# Editing an antibody Fv against a YhzD-like protein

This site on the YhzD-like protein from Thermoactinomycetaceae posed a problem of mixed chemistry. Along one helix, leucine, isoleucine and methionine lay among charged residues, so a binder had to cover greasy surface without stripping water from charges and leaving them unpartnered. All structures and binding effects described here were computed, not measured.

Target sequence: MYHLTVYDQDGNKLHDAPLEADHDLEARIKGMEWLKQHHYEECPYRIFHTSGRLIAFQSHKGKITG

Starting antibody Fv: VH: QVQLQESGPGLVKPSETLSVTCTVSGGSISSSGYLWGWIRQPPGKGLEWIGSILSPKFTLYNPSLKSRVTISVDTSKNQFSLKLSSVTAADTAVYYCARQRYYNDYSDSPSLNLAFDHWGQGTLVTVSS VL: DIQMTQSPSTLSASVGDSVTITCRASQSISSYLAWYQQKPGKAPKLLIYKASSLQSGVPSRFSGSGSGTEFTLTISSLQPDDFATYYCQQYPSFSFTFGQGTKLEIK

Backbone model:
Amino acid sequence: MYHLTVYDQDGNKLHDAPLEADHDLEARIKGMEWLKQHHYEECPYRIFHTSGRLIAFQSHKGKITG
Amino acid sequence: QVQLQESGPGLVKPSETLSVTCTVSGGSISSSGYLWGWIRQPPGKGLEWIGSILSPKFTLYNPSLKSRVTISVDTSKNQFSLKLSSVTAADTAVYYCARQRYYNDYSDSPSLNLAFDHWGQGTLVTVSS
Amino acid sequence: DIQMTQSPSTLSASVGDSVTITCRASQSISSYLAWYQQKPGKAPKLLIYKASSLQSGVPSRFSGSGSGTEFTLTISSLQPDDFATYYCQQYPSFSFTFGQGTKLEIK
């Protein structure tokens, strides 16, 4: 089972829901399409399998903490 | 070593359906970690991706061709096929099948590789009356 | 959709030269770019993936660099066998757009 989480640059949750996919690549593509449709391509996000396997992620941009 | 070979009619009439089949040997079309793609090249011109199939239920298509293209897989024959409907002279090209790698690094910044690492020899399909 | 523009369209060089081919993306593709070599009458051959990773079996005189929107393929110590057309290809948009090609002609 796959999952997509999205936050804004201030840490507010924009999305946190399952992704329906049978393969890692399918999950990545569906997750990226969802982000594009909602104009969240530049947001911090994670696409992952519920076992903990990370498929894709993006940290927040333009704000440096370390 | 994986090998890919295109086959099909070399001549197709305008308005009909172009059909090419790719036979995979030296590996299974059902192996995880790959997509199976079609790329074409009009004579003297560049490369155009047509589509890639991950599974019977998941296929990616070039948006400019999507309304005319169907890609399918036959695992019992270790083959995948392209159908392109309503062809015109603009569809005359060498048609390549290729294996497309999906590769994910388990680092804290997962990388993506979707390059075409093995190609068939190509087959010319001419659209002519 | 992401457009890929290669320059130059044609490049002439002598054996032993170093040459650079440029590929520009219409929007950022991070490092998710591949380079291919195609000799006349043959299928393309993968040279470089992920902008700078050399495919197994490709000579080390081929190298790639870049990120974001601008990428280069460099061939150092050009050999006669390097006469070919070179294509870049992006993959993060899942439309897998190719550049229009750069024909390398050896003097």

Numbering is sequential along each chain, with no antibody scheme applied, and heavy and light denote the binder's chains. Initially, heavy Leu35, Tyr102 and Leu114 gathered around target Leu25, while heavy Phe58, heavy Leu60 and light Phe94 covered target Ile29. Each variant was made from the best design so far, called the reference.

## Heavy Ser55 to Ala, Leu112 to Asn

Alanine in place of heavy Ser55, with asparagine in place of heavy Leu112, was flagged by the prediction as probably looser than the reference. Ser55 had grazed target His23, and Leu112 had rested against target Arg28. Asparagine may have suited arginine's hydrocarbon stem poorly, but the variant could not be placed reliably.

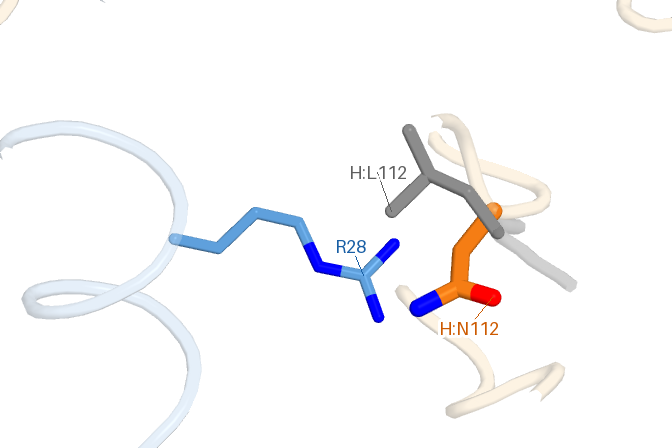
Asparagine in place of heavy Leu112 near target Arg28, with the old side chain gray, the new orange and the target blue. In every panel, a dashed line is a polar contact in that particular model; a bond that most other predictions lack is treated as absent in the text.

## Heavy Leu112 to Phe; light Phe94 to Leu

Compared with the reference, the binder carrying phenylalanine in place of heavy Leu112 and leucine in place of light Phe94 lost predicted affinity. Both original residues had touched target Arg28, with Phe94 also covering Ile29. The new geometry was uncertain, but staying hydrophobic was apparently not enough.

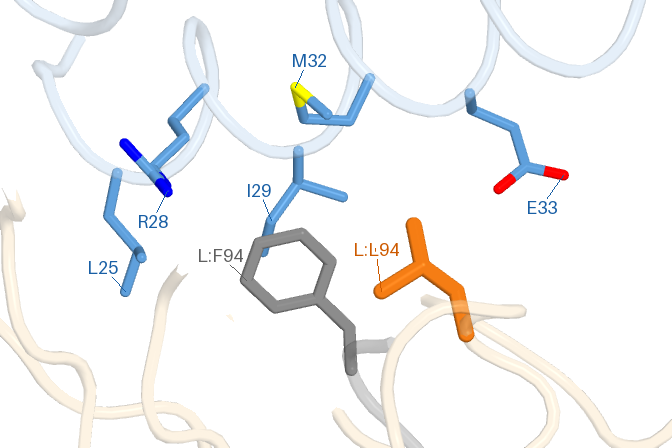
Leucine in place of light Phe94, near target Arg28, Ile29 and Met32.

## Heavy Leu54 to Asp, Phe58 to Gln, Ser107 to Asp

Given aspartate in place of both heavy Leu54 and Ser107, and glutamine in place of heavy Phe58, the binder was expected to bind far worse. Leu54 had met target His23, and Phe58 target Glu26 and Ile29. No dependable structure emerged, though lost hydrophobic cover or added negative charge near Glu26 could have contributed.

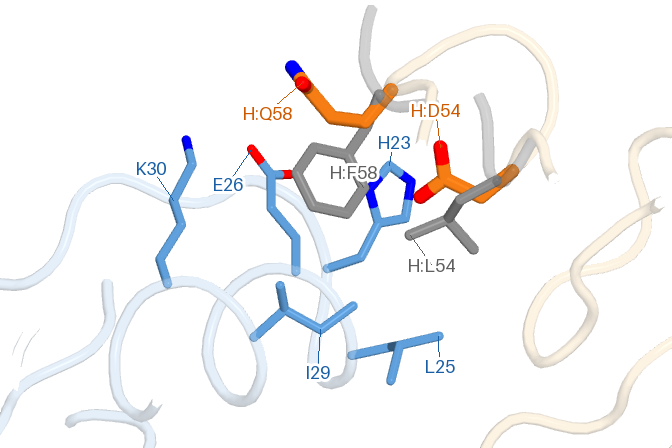
Heavy Gln58 and Asp54 replacing phenylalanine and leucine, overlaid on the reference pose near target His23, Glu26 and Ile29.

## Heavy Leu54 to Ile, Tyr106 to Ser, Leu114 to His

Isoleucine in place of heavy Leu54, serine in place of heavy Tyr106 and histidine in place of heavy Leu114 destabilized the modelled complex. The original side chains had lain against target His23, Arg53 and Leu25, respectively. With three contacts altered and no trustworthy placement, the cause stayed open.

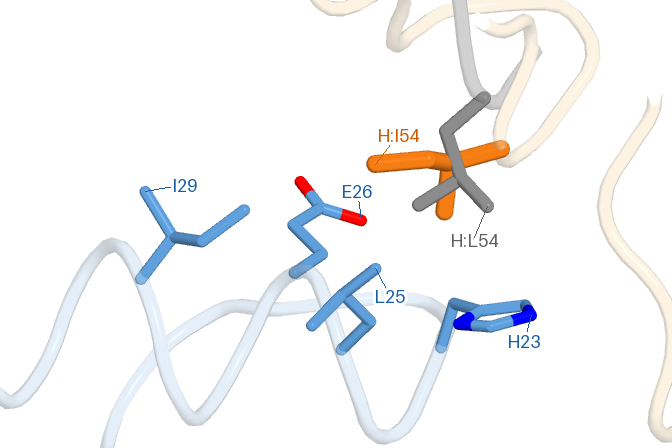
Isoleucine in place of heavy Leu54, near target His23, Leu25 and Glu26.

## Heavy Leu114 to Pro; light Tyr32 to Lys

With proline in place of heavy Leu114 and lysine in place of light Tyr32, predicted binding dropped. Leu114 had covered target Leu25, and Tyr32 had brushed target Arg28. Proline may have distorted CDR-H3, the third heavy-chain binding loop, or lysine may have repelled the arginine; the structure was too uncertain to tell.

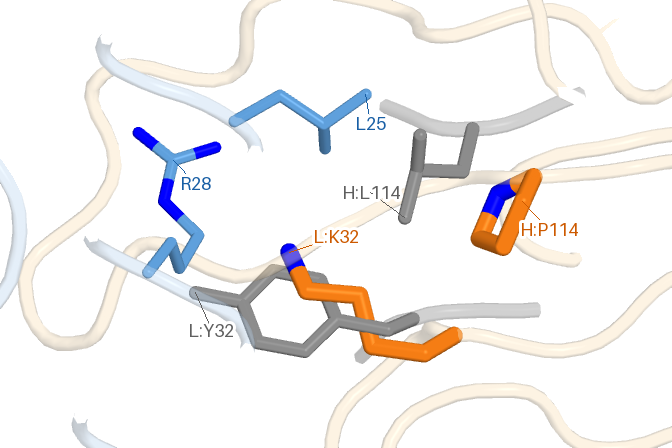
Light Lys32 and heavy Pro114 replacing tyrosine and leucine, near target Leu25 and Arg28.

## Heavy Asn104 to Arg, Pro110 to Arg

With arginine in place of both heavy Asn104 and Pro110, computed affinity was essentially unaltered. The binder sat differently: Arg104 found no lasting partner, and Arg110 only skimmed target Asp22, whereas proline had leaned on target Leu54. The starting design remained the reference.

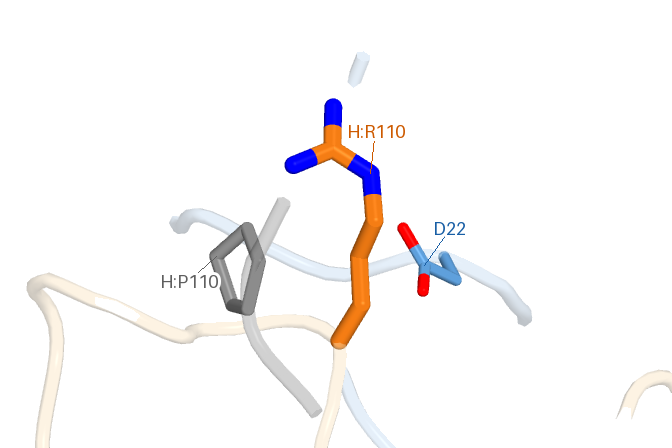
Arginine in place of heavy Pro110 near target Asp22, with the old binder overlaid on the new pose.

## Heavy Gly33 to Asn, Leu112 to Trp

Asparagine in place of heavy Gly33, with tryptophan in place of heavy Leu112, was predicted to bind more tightly. Position 33 made no stable contact before or after. Trp112 kept the contact with target Arg28, plausibly offering a broad ring face to that long, cationic side chain.

Elsewhere, heavy Tyr102 gained a hydrogen bond to Arg28, while heavy Ser32 and Leu54 gained packing against target His23 and Glu26, respectively. Neither edit was tested alone, and both entered the reference.

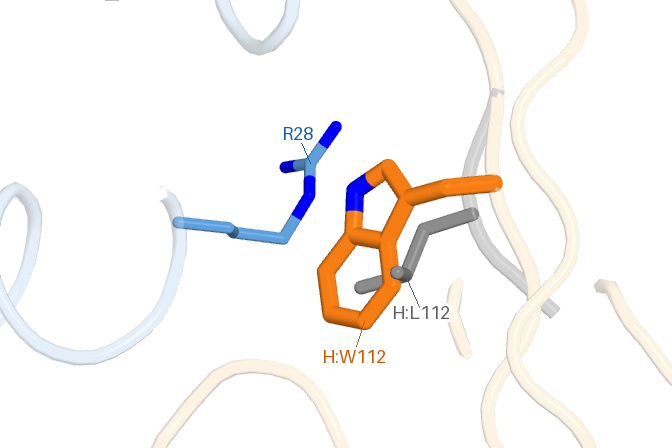
Tryptophan in place of heavy Leu112, beside target Arg28.

## Heavy Leu60 to Lys, Ser107 to Ile

Against this reference, lysine in place of heavy Leu60 and isoleucine in place of heavy Ser107 showed a loss of predicted affinity. Lys60 traded packing on target Ile29 for a salt bridge to Glu33. Ile107 settled against target Leu54 and Phe57, with a backbone hydrogen bond to the latter. However, the binder shifted and lost hydrogen bonds to target Asp24 and Ile55, so the new contacts apparently did not repay their cost.

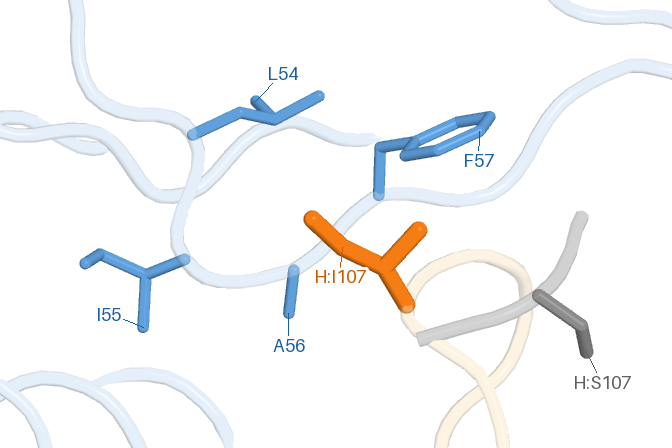
Isoleucine in place of heavy Ser107 near target Leu54 and Phe57, with the old binder overlaid on the new pose.

## Heavy Tyr34 to Ile, Phe58 to Tyr; light Ser93 to Tyr

Given isoleucine in place of heavy Tyr34, and tyrosine in place of both heavy Phe58 and light Ser93, the binder was expected to bind better. Position 34 still only grazed target Leu25. Tyr58 left target Glu26 but kept a ring against Ile29 and Lys30, adding a hydrogen bond to Glu33.

Unlike the serine, light Tyr93 engaged the target, touching Met32 and Glu41 and hydrogen-bonding through its backbone to Lys36. Either tyrosine could have helped by combining packing with a polar partnership. All three edits were carried forward.

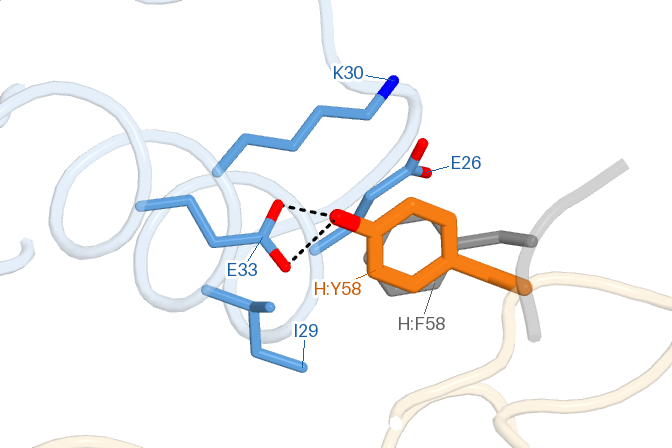
Tyrosine in place of heavy Phe58, near target Ile29, Lys30 and Glu33.

## Heavy Tyr102 to Ser, Asp108 to Glu

Serine in place of heavy Tyr102 and glutamate in place of heavy Asp108 greatly destabilized the modelled complex. Ser102 still touched target Leu25 but lost both the packing and the hydrogen bond to Arg28, probably for lack of reach. Hydrogen bonds to target His23, Lys36 and Ile55 also vanished, and a new contact between Glu108 and target Phe57 evidently did not compensate.

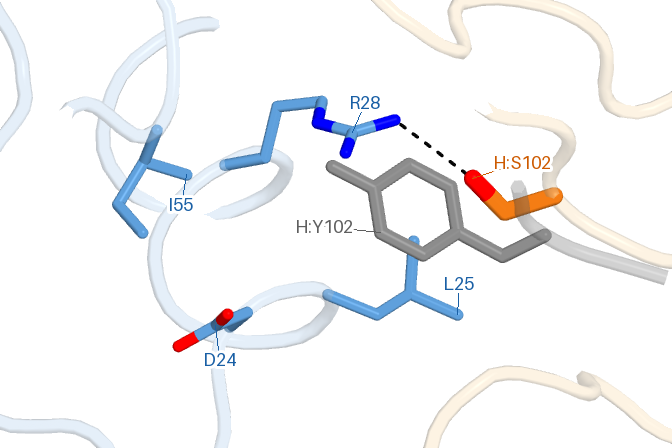
Serine in place of heavy Tyr102, near target Leu25 and Arg28.

## Heavy Leu54 to Pro, Leu60 to Arg

With proline in place of heavy Leu54 and arginine in place of heavy Leu60, predicted binding dropped sharply. Pro54 touched target Ile29 instead of His23 and Glu26, while Arg60 left Ile29 for a salt bridge to target Glu33. As with lysine earlier, an ion pair may have been a poor exchange for hydrophobic cover, although the proline could have shared the blame.

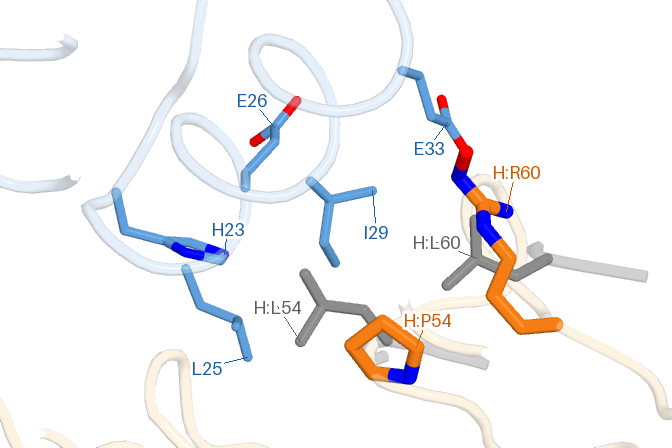
Heavy Pro54 and Arg60 replacing leucines, near target His23, Ile29 and Glu33.

## Heavy Tyr58 to His, Leu114 to Ile

With histidine in place of heavy Tyr58 and isoleucine in place of heavy Leu114, computed affinity improved. His58 preserved the contacts with target Ile29 and Lys30 and the hydrogen bond to Glu33, and now also lay against that glutamate. Ile114 stayed on target Leu25. The smaller ring or the altered branching may have fitted more snugly, and this variant became the reference.

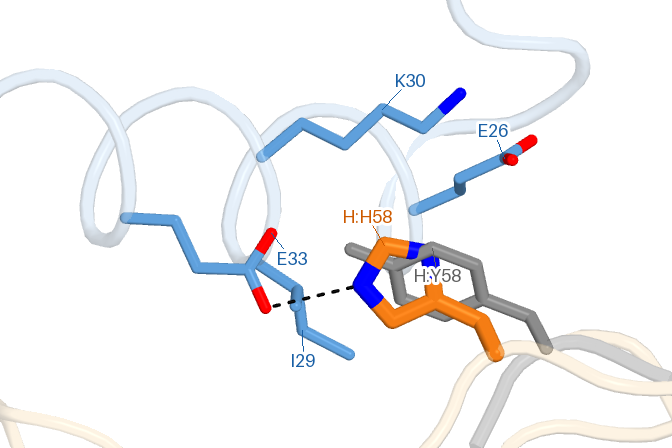
Histidine in place of heavy Tyr58, near target Ile29, Lys30 and Glu33.

## Heavy Ser107 to Phe, Ile114 to Val; light Phe94 to Gln

The variant with phenylalanine in place of heavy Ser107, valine in place of heavy Ile114 and glutamine in place of light Phe94 was predicted to be far looser. Position 107 remained unengaged. Val114, one carbon smaller, lost target Leu25, and Gln94 kept target Met32 but lost Arg28 and Ile29. Heavy Tyr102 also released Arg28, suggesting that the centre of the interface had loosened.

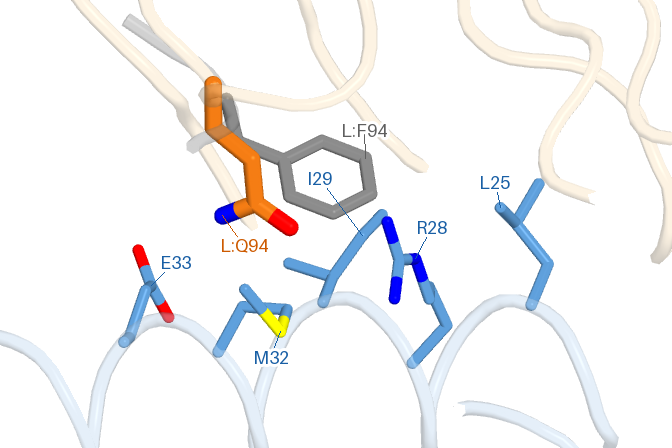
Glutamine in place of light Phe94, near target Arg28, Ile29 and Met32.

## Heavy Trp112 to Gln; light Tyr93 to Asp

Compared with the reference, the binder carrying glutamine in place of heavy Trp112 and aspartate in place of light Tyr93 lost predicted affinity. Gln112 stayed against target Arg28 and hydrogen-bonded to it, but heavy Tyr102 lost its own bond there. Asp93 merely brushed target Met32 and Lys36. Losing two aromatic surfaces probably outweighed the new polar contacts.

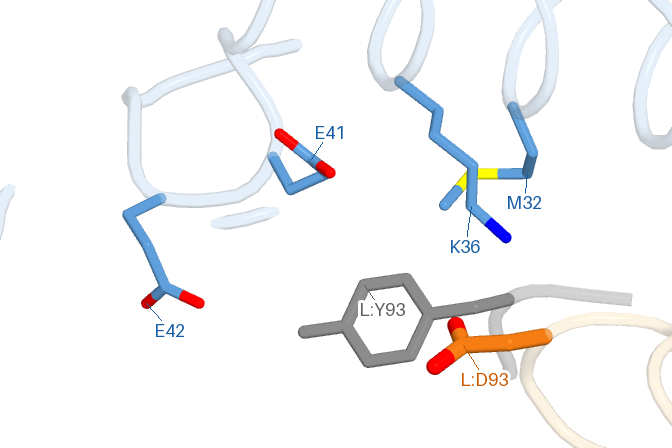
Aspartate in place of light Tyr93, near target Met32, Lys36 and Glu41.

## Heavy Thr59 to Ile; light Pro92 to Gly, Phe94 to His

Given isoleucine in place of heavy Thr59, glycine in place of light Pro92 and histidine in place of light Phe94, the binder was expected to bind far worse. Ile59 lost a marginal contact with target Glu33, and Gly92 gained a backbone hydrogen bond to target Arg28. His94 left Arg28 and Ile29 for target Glu33 and Lys36, and heavy Tyr102 again lost its bond to Arg28. As with glutamine, a polar residue seemed ill suited to light position 94.

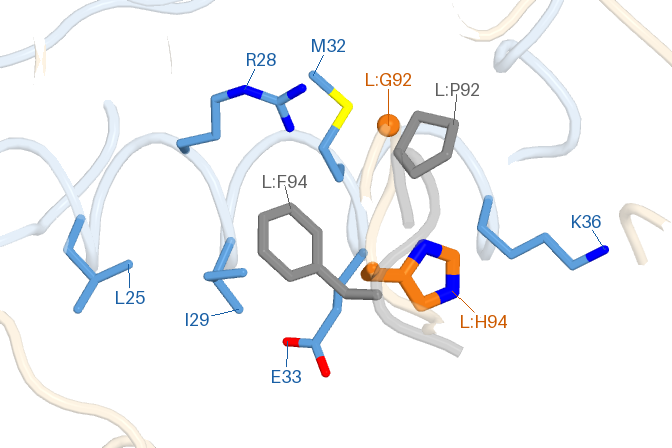
Light His94 and Gly92 replacing phenylalanine and proline, near target Arg28, Met32, Glu33 and Lys36.

## Heavy Ser32 to Thr, Tyr106 to Glu

Threonine in place of heavy Ser32 and glutamate in place of heavy Tyr106 left the modelled complex about as stable as before. Thr32 touched target His23 without the former backbone hydrogen bond. Glu106 gave up a hydrogen bond to target Asp24 and packing against Ile55, and only grazed Arg53. The contacts did not explain why these losses cost so little. The reference was retained.

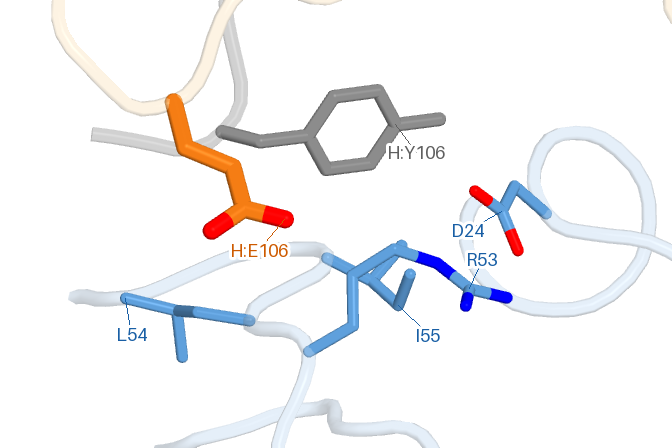
Glutamate in place of heavy Tyr106, near target Asp24, Arg53 and Ile55.

## Heavy Leu35 to Glu, His58 to Gln

With glutamate in place of heavy Leu35 and glutamine in place of heavy His58, predicted binding fell steeply. Both original residues had covered target Ile29, and His58 had also engaged Lys30 and Glu33. No reliable arrangement was found, but burying a carboxylate against isoleucine would plausibly have been costly.

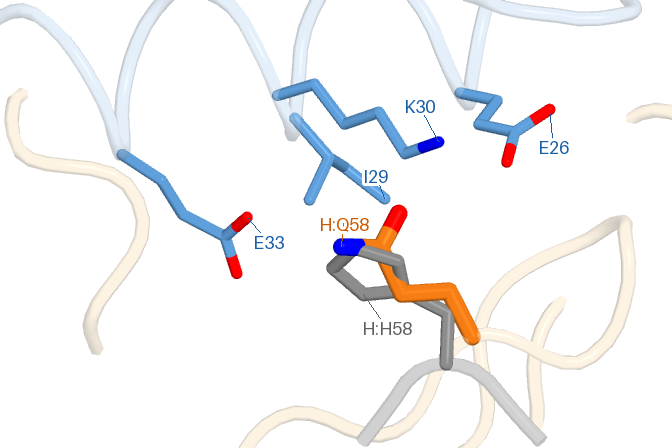
Glutamine in place of heavy His58, overlaid on the reference pose near target Ile29, Lys30 and Glu33.

## Heavy Tyr102 to Phe, Ser107 to Val

With phenylalanine in place of heavy Tyr102 and valine in place of heavy Ser107, computed affinity was compromised. Phe102 kept the packing against target Leu25 and Arg28 and added Asp24, but lacked the hydroxyl to hydrogen-bond to Arg28. Val107 made no stable contact, which pointed toward that hydroxyl, although heavy Asn104 also lost its bond to the target Ile55 backbone.

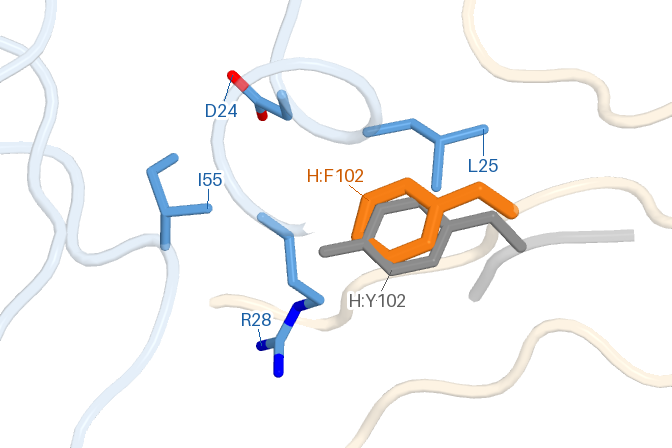
Phenylalanine in place of heavy Tyr102, near target Asp24, Leu25 and Arg28.

## The final design and what the target wants

The best design was the reference that acquired heavy His58 and Ile114, alongside heavy Asn33, Ile34 and Trp112 and light Tyr93. It was predicted to bind far better than the start, with a confidently modelled interface.

Final sequence: VH: QVQLQESGPGLVKPSETLSVTCTVSGGSISSSNILWGWIRQPPGKGLEWIGSILSPKHTLYNPSLKSRVTISVDTSKNQFSLKLSSVTAADTAVYYCARQRYYNDYSDSPSWNIAFDHWGQGTLVTVSS VL: DIQMTQSPSTLSASVGDSVTITCRASQSISSYLAWYQQKPGKAPKLLIYKASSLQSGVPSRFSGSGSGTEFTLTISSLQPDDFATYYCQQYPYFSFTFGQGTKLEIK

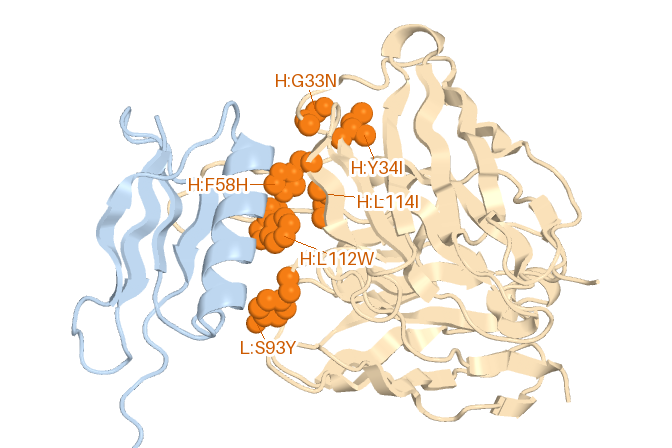
The final complex, with the target pale blue, the binder pale orange and side chains that differ from the start as orange spheres.

Because edits always came in groups, the preferences of single positions remained inferences. The predictions favored hydrophobic cover over target Leu25 and Ile29, supplied by leucines at heavy 35, 54 and 60, isoleucine at heavy 114 and phenylalanine at light 94. Around target Arg28, they favored that same phenylalanine together with heavy Trp112 and the hydrogen-bonding heavy Tyr102. Further along the helix, they favored ring-bearing residues that both packed and hydrogen-bonded: heavy His58 at target Glu33, and light Tyr93 at target Met32 and Lys36.

Heavy positions 32, 104, 106 and 110 appeared more tolerant. The predictions disfavored variants that put charge at heavy 35, 54 or 60, proline at heavy 54 or 114, or non-aromatic polar residues at heavy 58, 102 or 112 or light 93 or 94. A new salt bridge or hydrogen bond did not rescue predicted binding when central packing was given up for it.